Biochemist: The target is an anti-sigma factor antagonist from Streptomyces, and the binder is an antibody Fv.

Target: MHPGARAWQTRGTCPGPNRTGERSEDTVTQSHPAQPGPLSTSYTTADGVRVVTLCGDLDHDARNRVGDLLTPPVGDGPARTVADLTGVTFMDSSGINLLIIAYKAAAASEGWVRVAGAQAPVRRVMDMVGLDAIIRCYPTVDQALAG

Starting design: VH: QVQLQQSGADLVRPGASVKLSCTASGFNFKIYWMHWVKQRPEQGLEWIGRILPILDHTKYAPKFQDKATLTADTSSNTAYLQLSSLTSEDTAVYYCGRQGFELSWGQGTTLTVSS VL: DIVMTQSQKLMSTSVGDRVSITCKASQIVSDKVAWYQQKPGQSPKPLIYLASNRNTGVPDRFTGSGSGTDFTLTINNVQSDDLADYFCLQQKADPWTFGAGTKLELK

In silico complex, binder last:
Amino acid sequence: MHPGARAWQTRGTCPGPNRTGERSEDTVTQSHPAQPGPLSTSYTTADGVRVVTLCGDLDHDARNRVGDLLTPPVGDGPARTVADLTGVTFMDSSGINLLIIAYKAAAASEGWVRVAGAQAPVRRVMDMVGLDAIIRCYPTVDQALAG
Amino acid sequence: QVQLQQSGADLVRPGASVKLSCTASGFNFKIYWMHWVKQRPEQGLEWIGRILPILDHTKYAPKFQDKATLTADTSSNTAYLQLSSLTSEDTAVYYCGRQGFELSWGQGTTLTVSS
Amino acid sequence: DIVMTQSQKLMSTSVGDRVSITCKASQIVSDKVAWYQQKPGQSPKPLIYLASNRNTGVPDRFTGSGSGTDFTLTINNVQSDDLADYFCLQQKADPWTFGAGTKLELK
Repeated sequence: MHPGARAWQTRGTCPGPNRTGERSEDTVTQSHPAQPGPLSTSYTTADGVRVVTLCGDLDHDARNRVGDLLTPPVGDGPARTVADLTGVTFMDSSGINLLIIAYKAAAASEGWVRVAGAQAPVRRVMDMVGLDAIIRCYPTVDQALAG
Repeated sequence: QVQLQQSGADLVRPGASVKLSCTASGFNFKIYWMHWVKQRPEQGLEWIGRILPILDHTKYAPKFQDKATLTADTSSNTAYLQLSSLTSEDTAVYYCGRQGFELSWGQGTTLTVSS
Repeated sequence: DIVMTQSQKLMSTSVGDRVSITCKASQIVSDKVAWYQQKPGQSPKPLIYLASNRNTGVPDRFTGSGSGTDFTLTINNVQSDDLADYFCLQQKADPWTFGAGTKLELK
């Protein structure tokens, strides 16, 4: 296993599930659909690259929160984005669509989109659809930044 | 459940063009690579190319670069293979396939090019 | 282009036997190899993906092995329903390329 798995774990910026974390079986079965926003998002900028960190499910409900984050405004040179998926535990076809739309927007400005830290279930979805032919995957954000 | 329904058998004259169709259901068509494969008796299987419908992004095997044109219509979930300047060498069964870890194949379309 | 070579075009076997069908790539393809079964008049049926994973509904008597350049499809306890053509596909590099196939028939 690449050492980045340890760095990947220590570099996760996602808030954990509810801090009470007790009763792990109950946590899995008691996910509260009433809690607002199951996907949390943040971004930073590193050397002209947006590093967008996503935590939670990257699915149909994520479209309104994620679309603009992955597709920065036109006008300031090539759009370069690392999608940090370290905290993403589930991704479906809607999540794939969001990544492809981000790729298209970045390519229009001669930029790029790269994925970092995709967990096994997410990487399986990406591999199944062949997304790696379009969007490169890296074990860590630092490796995605280095290219 | 992935389903790929291909157009029916076709008989065409040499020199003509033909457009074969592959209509998809049971999955989000626009985000999957759709592949086309030619199979001739005794000649085996040959990869023609692929298209990613949402991007209209295509890749072709070099021997099909000037023979085949791949298109897709996301509103009808249909991929198309157009073959031009037909010769007897184009007589074959043509399959469409949705990419996964392995291809999910349509039933095939038999094309016969005969004078 | 990566050439996928299946050295045996025809293999004769008996029900209950164990057969091994090989596929050799001219370049490293890692584990990006799939295996298909095709019966006359039918489209190819998926068997094995990523060299060694069985597709849903494939009996466990079918096993895939290998990585890099040398790949094997093994059929244990051959059944009459297994009489078909078998071919490999590499998905590592464009153009994707198929083996020429191995026909399995009863002796």

How does the antibody sit?

Structural biologist: The complexes are modeled, so structures and binding outcomes alike are predictions, not measurements. Antibody residues carry HC or LC, for heavy or light chain; unprefixed residues are the target's. Numbering runs sequentially along each chain.

HC Ile31, in CDR-H1, rests on a helix at Ser93, Ile96, Asn97 and Ile100. In CDR-H2, HC Ile54 and HC Leu55 also meet Ile100. HC Tyr32 touches Val129, and HC Trp33 hydrogen-bonds to the Gly130 backbone. HC Phe101, in CDR-H3, lies against Arg124, Asp127 and Met128, while LC Tyr49, in the framework, hydrogen-bonds to Arg124.

Biochemist: What does HC N28T/F101E do?

Structural biologist: HC Asn28, in CDR-H1, has no consistent partner, whereas HC Phe101 covers Arg124, Asp127 and Met128. The variant is expected to reduce affinity sharply. No reliable complex emerges, but glutamate may be a poor replacement for a ring beside acidic Asp127 and nonpolar Met128.

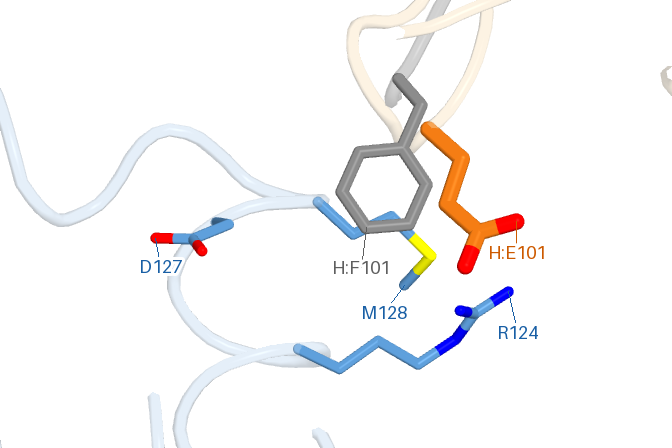
HC F101E is overlaid on the parent pose, with the old side chain gray, the new one orange, and target Arg124, Asp127 and Met128 blue. Only one of the repeated predictions is pictured each time, with dashes for its possible hydrogen bonds; a bond that most other predictions lack is treated as absent in the text.

Biochemist: And HC L52I/F101L?

Structural biologist: This replaces the same ring along with HC Leu52, which grazes Ile134 from CDR-H2. Again, a large reduction in affinity is expected, and the antibody's placement is uncertain. Leucine may lack the broad face this patch needs, though the substitutions aren't separated here.

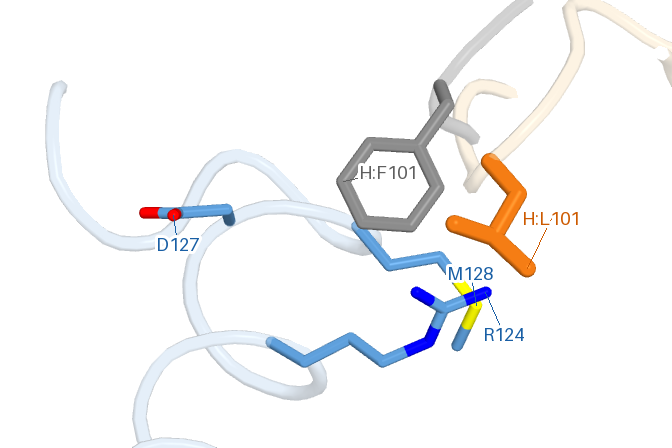
HC F101L is overlaid on the parent pose beside Arg124, Asp127 and Met128.

Biochemist: What about HC N28R/Y32L?

Structural biologist: HC Asn28 lacks a steady contact, and HC Tyr32 touches Val129. The pair is expected to reduce affinity. Arginine reaches Asn97 and leucine keeps Val129, but HC Ile54 leaves Ile100, HC Phe101 leaves Asp127, and LC Tyr49 loses its hydrogen bond. That suggests the whole interface shifts.

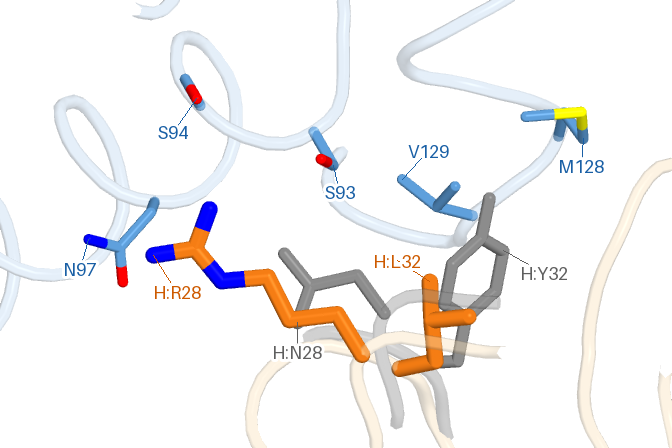
HC N28R/Y32L appears with Ser93, Ser94, Asn97, Met128 and Val129.

Biochemist: How does HC L52M/L55I fare?

Structural biologist: HC Leu52 only brushes Ile134, while HC Leu55 contacts Ile100, Tyr103 and Lys104. This variant is expected to enhance affinity and becomes the parent sequence. Methionine reaches Ile100, isoleucine keeps its predecessor's partners, and HC Ile54 gains Ile101. Together they probably fit the helix's hydrophobic face more closely.

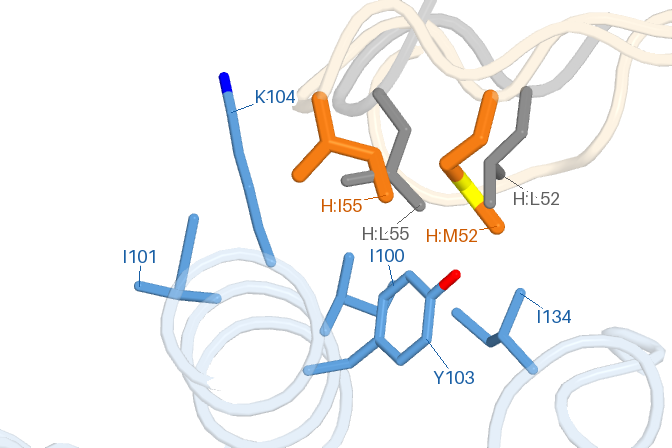
HC L52M/L55I appears with Ile100, Ile101, Tyr103, Lys104 and Ile134.

Biochemist: What happens with HC I31G/G100D?

Structural biologist: HC Ile31 spans Ser93, Ile96, Asn97 and Ile100; HC Gly100, in CDR-H3, skims Met128. These substitutions are expected to reduce affinity greatly. There is no dependable pose, but stripping away a well-packed side chain and crowding a charge near Met128 could each hurt.

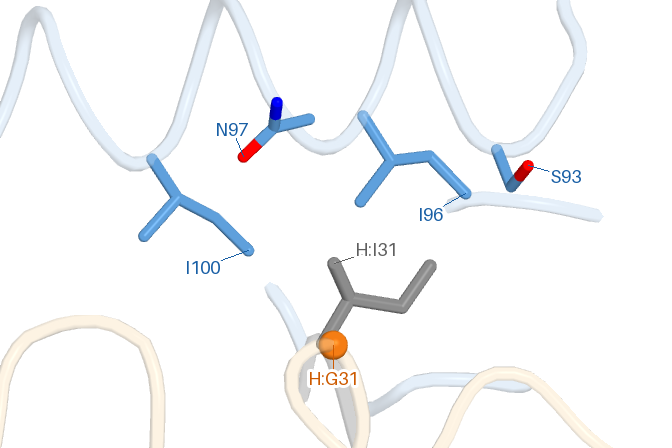
HC I31G is overlaid on the parent pose beside Ser93, Ile96, Asn97 and Ile100.

Biochemist: And HC I31Y alone?

Structural biologist: That replaces the same helix-facing isoleucine, and is expected to reduce affinity markedly. Tyrosine hydrogen-bonds to Asn97 and retains Ile100 but gives up Ser93 and Ile96. HC Ile54, HC Ile55 and HC His57 lose Ile101, Ile100 and Tyr103, respectively. The ring seems too bulky, gaining a hydrogen bond at the expense of surrounding packing.

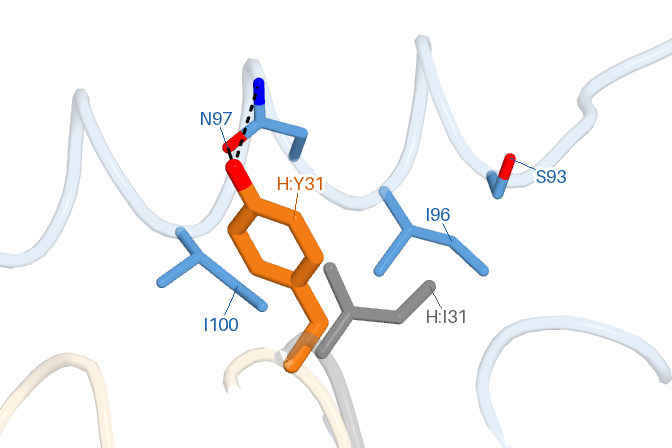
HC I31Y appears with Ser93, Ile96, Asn97 and Ile100.

Biochemist: What about HC M52I?

Structural biologist: HC Met52 leans on Ile100. Predicted affinity is essentially unchanged, so methionine stays. Isoleucine makes the same contact, suggesting that either medium-sized nonpolar side chain serves.

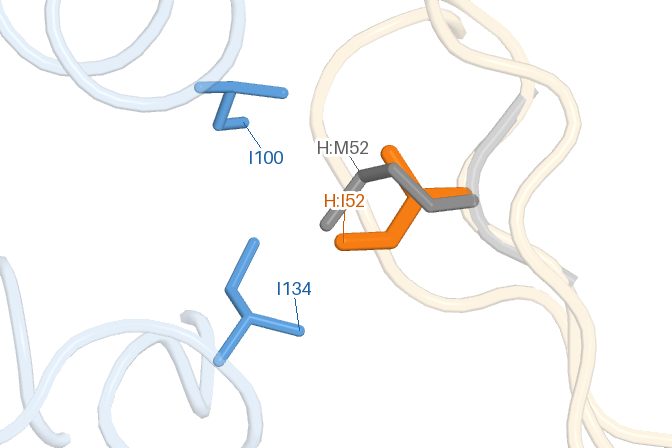
HC M52I appears with Ile100 and Ile134.

Biochemist: And HC N28Q?

Structural biologist: In the current parent sequence, HC Asn28 hydrogen-bonds to Ser93. Affinity is expected to hold steady, and asparagine is retained. Glutamine touches Ser93 without that bond, which therefore seems to contribute little.

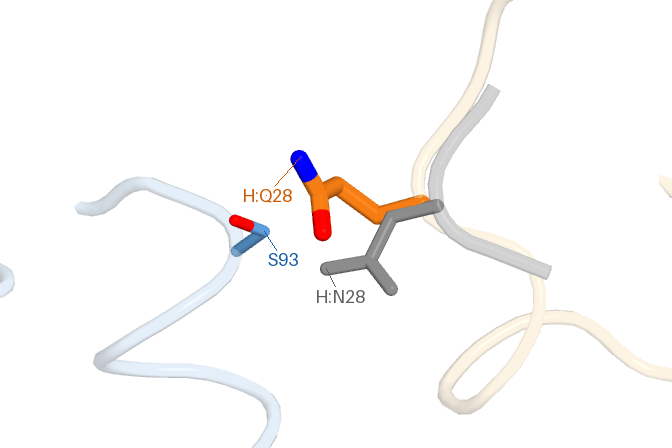
HC N28Q appears beside Ser93.

Biochemist: What does HC I54V do?

Structural biologist: HC Ile54 contacts Ile100 and Ile101. The substitution is expected to enhance affinity and joins the parent sequence. Valine, one carbon smaller, touches only Ile100. It might relieve crowding, but the contacts don't explain the gain.

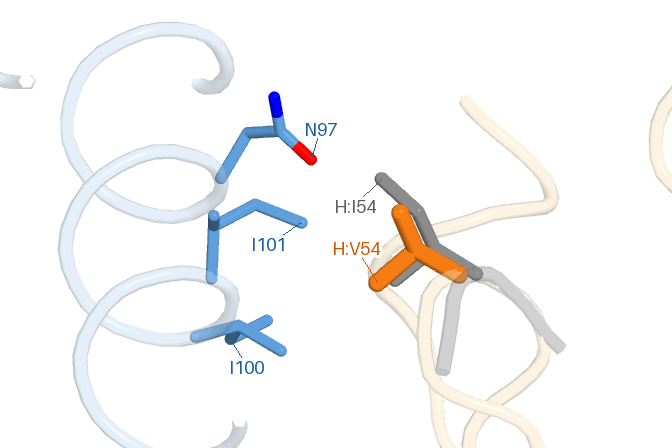
HC I54V appears with Asn97, Ile100 and Ile101.

Biochemist: How about HC K30R/I55V?

Structural biologist: HC Lys30, in CDR-H1, just reaches Asn97, while HC Ile55 sits against Ile100, Tyr103 and Lys104. A large reduction in affinity is expected. Arginine hydrogen-bonds to Asn97, but valine falls short of Tyr103. Lost packing is a plausible cause, although the arginine could share responsibility.

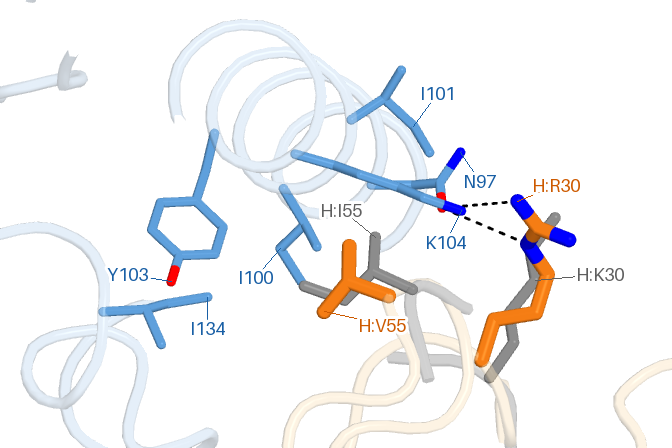
HC K30R/I55V appears with Asn97, Ile100, Ile101, Tyr103, Lys104 and Ile134.

Biochemist: And HC Y32R/M52L?

Structural biologist: HC Tyr32 now touches Met128 and Val129, and HC Met52 touches Ile100. The pair is expected to enhance affinity, giving a new parent sequence. Arginine keeps only Val129, and the restored leucine contacts Ile100. No new salt bridge appears, and neither the reason nor the responsible substitution is clear.

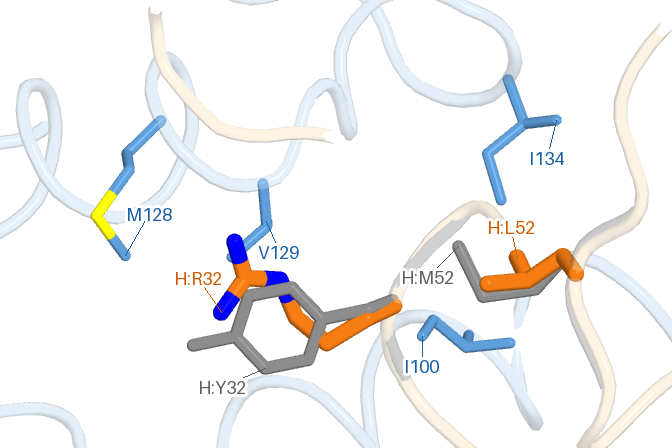
HC Y32R/M52L appears with Ile100, Met128, Val129 and Ile134.

Biochemist: What happens with HC G100I?

Structural biologist: HC Gly100 makes only glancing contact with Met128. The substitution is expected to reduce affinity. Isoleucine packs no more closely, although HC Phe101 gains a backbone-to-backbone hydrogen bond with Met128. Perhaps the loop needs glycine's flexibility; the contacts alone don't account for the loss.

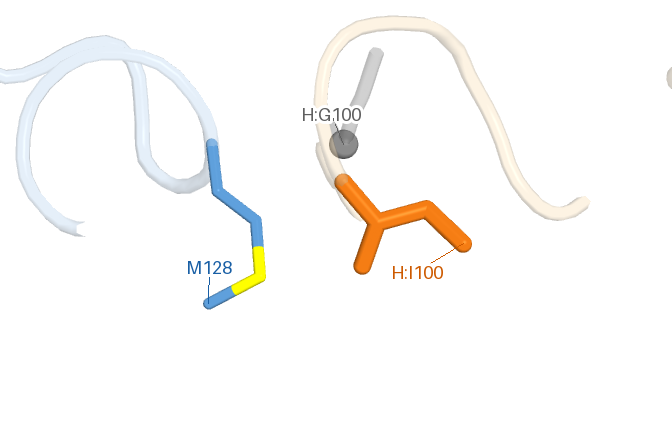
HC G100I appears beside Met128.

Biochemist: What about HC W33Y/F101M?

Structural biologist: HC Trp33 hydrogen-bonds to the Gly130 backbone and covers Ala133 and Ile134; HC Phe101 spans Arg124, Asp127 and Met128. This variant is expected to reduce affinity severely. Tyrosine loses the hydrogen bond and Ile134, methionine retains only Met128, and HC Asn28 leaves Ser93. Both original rings probably matter, though their contributions aren't isolated.

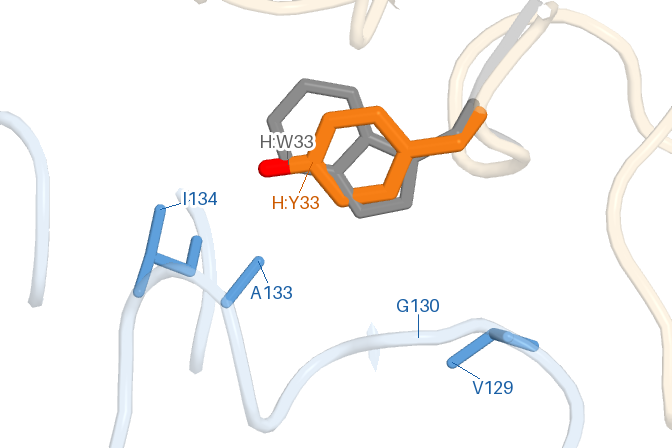
HC W33Y appears with Val129, Gly130, Ala133 and Ile134.

Biochemist: And HC I55F/F101Y?

Structural biologist: HC Ile55 nestles among Ile100, Tyr103 and Lys104, with HC Phe101 on its usual patch around Met128. Expected affinity drops steeply. Without a trustworthy pose, I can only suggest that one or both sites lack room for a larger side chain.

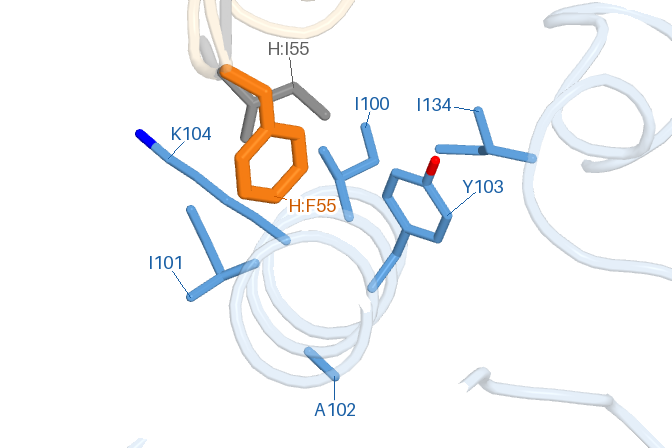
HC I55F is overlaid on the parent pose beside Ile100, Ile101, Ala102, Tyr103, Lys104 and Ile134.

Biochemist: How does HC I31T/G100R fare?

Structural biologist: HC Ile31 still covers Ser93, Ile96, Asn97 and Ile100, and HC Gly100 grazes Met128. The pair is expected to reduce affinity. Threonine loses Ser93, while arginine contacts Met128 but brings positive charge near Arg124. Less hydrophobic packing and charge repulsion may both contribute.

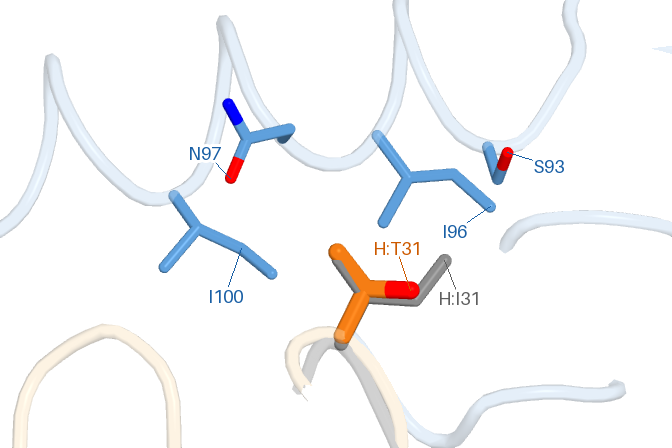
HC I31T appears with Ser93, Ile96, Asn97 and Ile100.

Biochemist: What does HC L52F do?

Structural biologist: HC Leu52 rests on Ile100. Phenylalanine is expected to reduce affinity. Both it and HC Ile55 gain Ile134, but HC Ile31 loses Asn97 and Ile100, and HC Asn28 loses Ser93. The ring apparently levers CDR-H1 away from the helix.

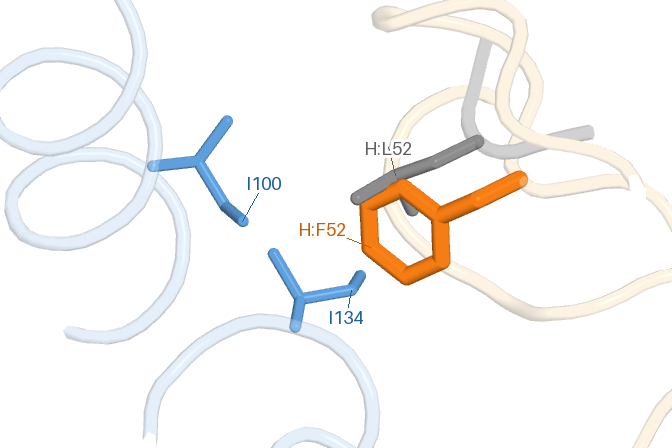
HC L52F appears with Ile100 and Ile134.

Biochemist: And HC N28T/LC Y49F?

Structural biologist: HC Asn28 touches Ser93, and LC Tyr49 hydrogen-bonds to Arg124. Affinity is expected to stay about the same, so neither substitution is kept. Threonine preserves the Ser93 contact, while phenylalanine, lacking the hydroxyl, scarcely meets Arg124. That hydrogen bond looks dispensable, unless threonine compensates.

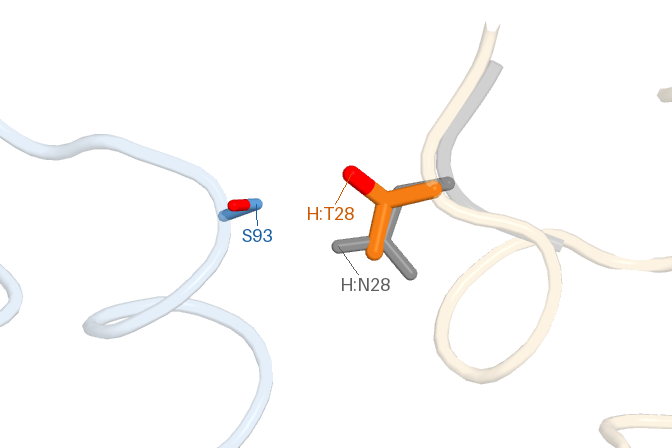
HC N28T appears beside Ser93.

Biochemist: Which design comes out best overall?

Structural biologist: The one carrying HC Y32R/I54V/L55I, with HC Leu52 restored. It is expected to enhance affinity greatly over the start, and its interface is modeled with confidence.

Final design: VH: QVQLQQSGADLVRPGASVKLSCTASGFNFKIRWMHWVKQRPEQGLEWIGRILPVIDHTKYAPKFQDKATLTADTSSNTAYLQLSSLTSEDTAVYYCGRQGFELSWGQGTTLTVSS VL: DIVMTQSQKLMSTSVGDRVSITCKASQIVSDKVAWYQQKPGQSPKPLIYLASNRNTGVPDRFTGSGSGTDFTLTINNVQSDDLADYFCLQQKADPWTFGAGTKLELK

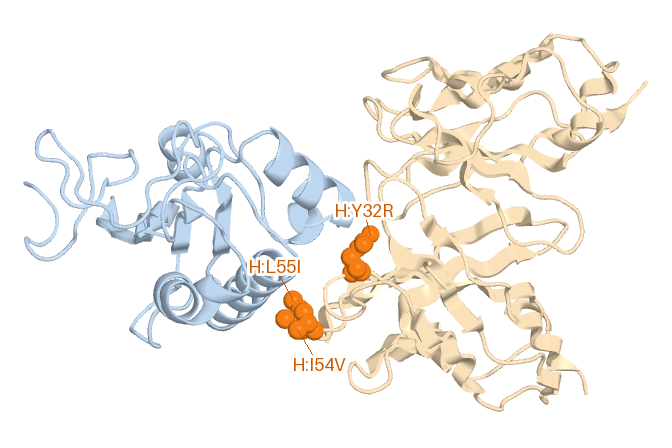
The final complex shows the target in pale blue and the binder in pale orange, with side chains that differ from the start as orange spheres.

Biochemist: So what does this target want from a binder?

Structural biologist: The predictions favor closely sized aliphatic side chains around Ile100: isoleucine at HC 31 and HC 55, valine at HC 54, and leucine, methionine or isoleucine at HC 52. They favor keeping HC Trp33 against the Gly130 backbone and HC Phe101 across Arg124, Asp127 and Met128, with arginine at HC 32 beside Val129. The evidence for those three positions and HC 55 comes only from paired substitutions. Glycine is preferred at HC 100, while HC 28 and LC 49 appear to tolerate conservative changes.

They argue against aromatic rings at HC 31 or HC 52 and, less directly, against shrinking HC Ile31, resizing HC Ile55 or placing positive charge near Arg124. Above all, they disfavor gaining a hydrogen bond or local contact at the cost of packing along the Ile100 helix.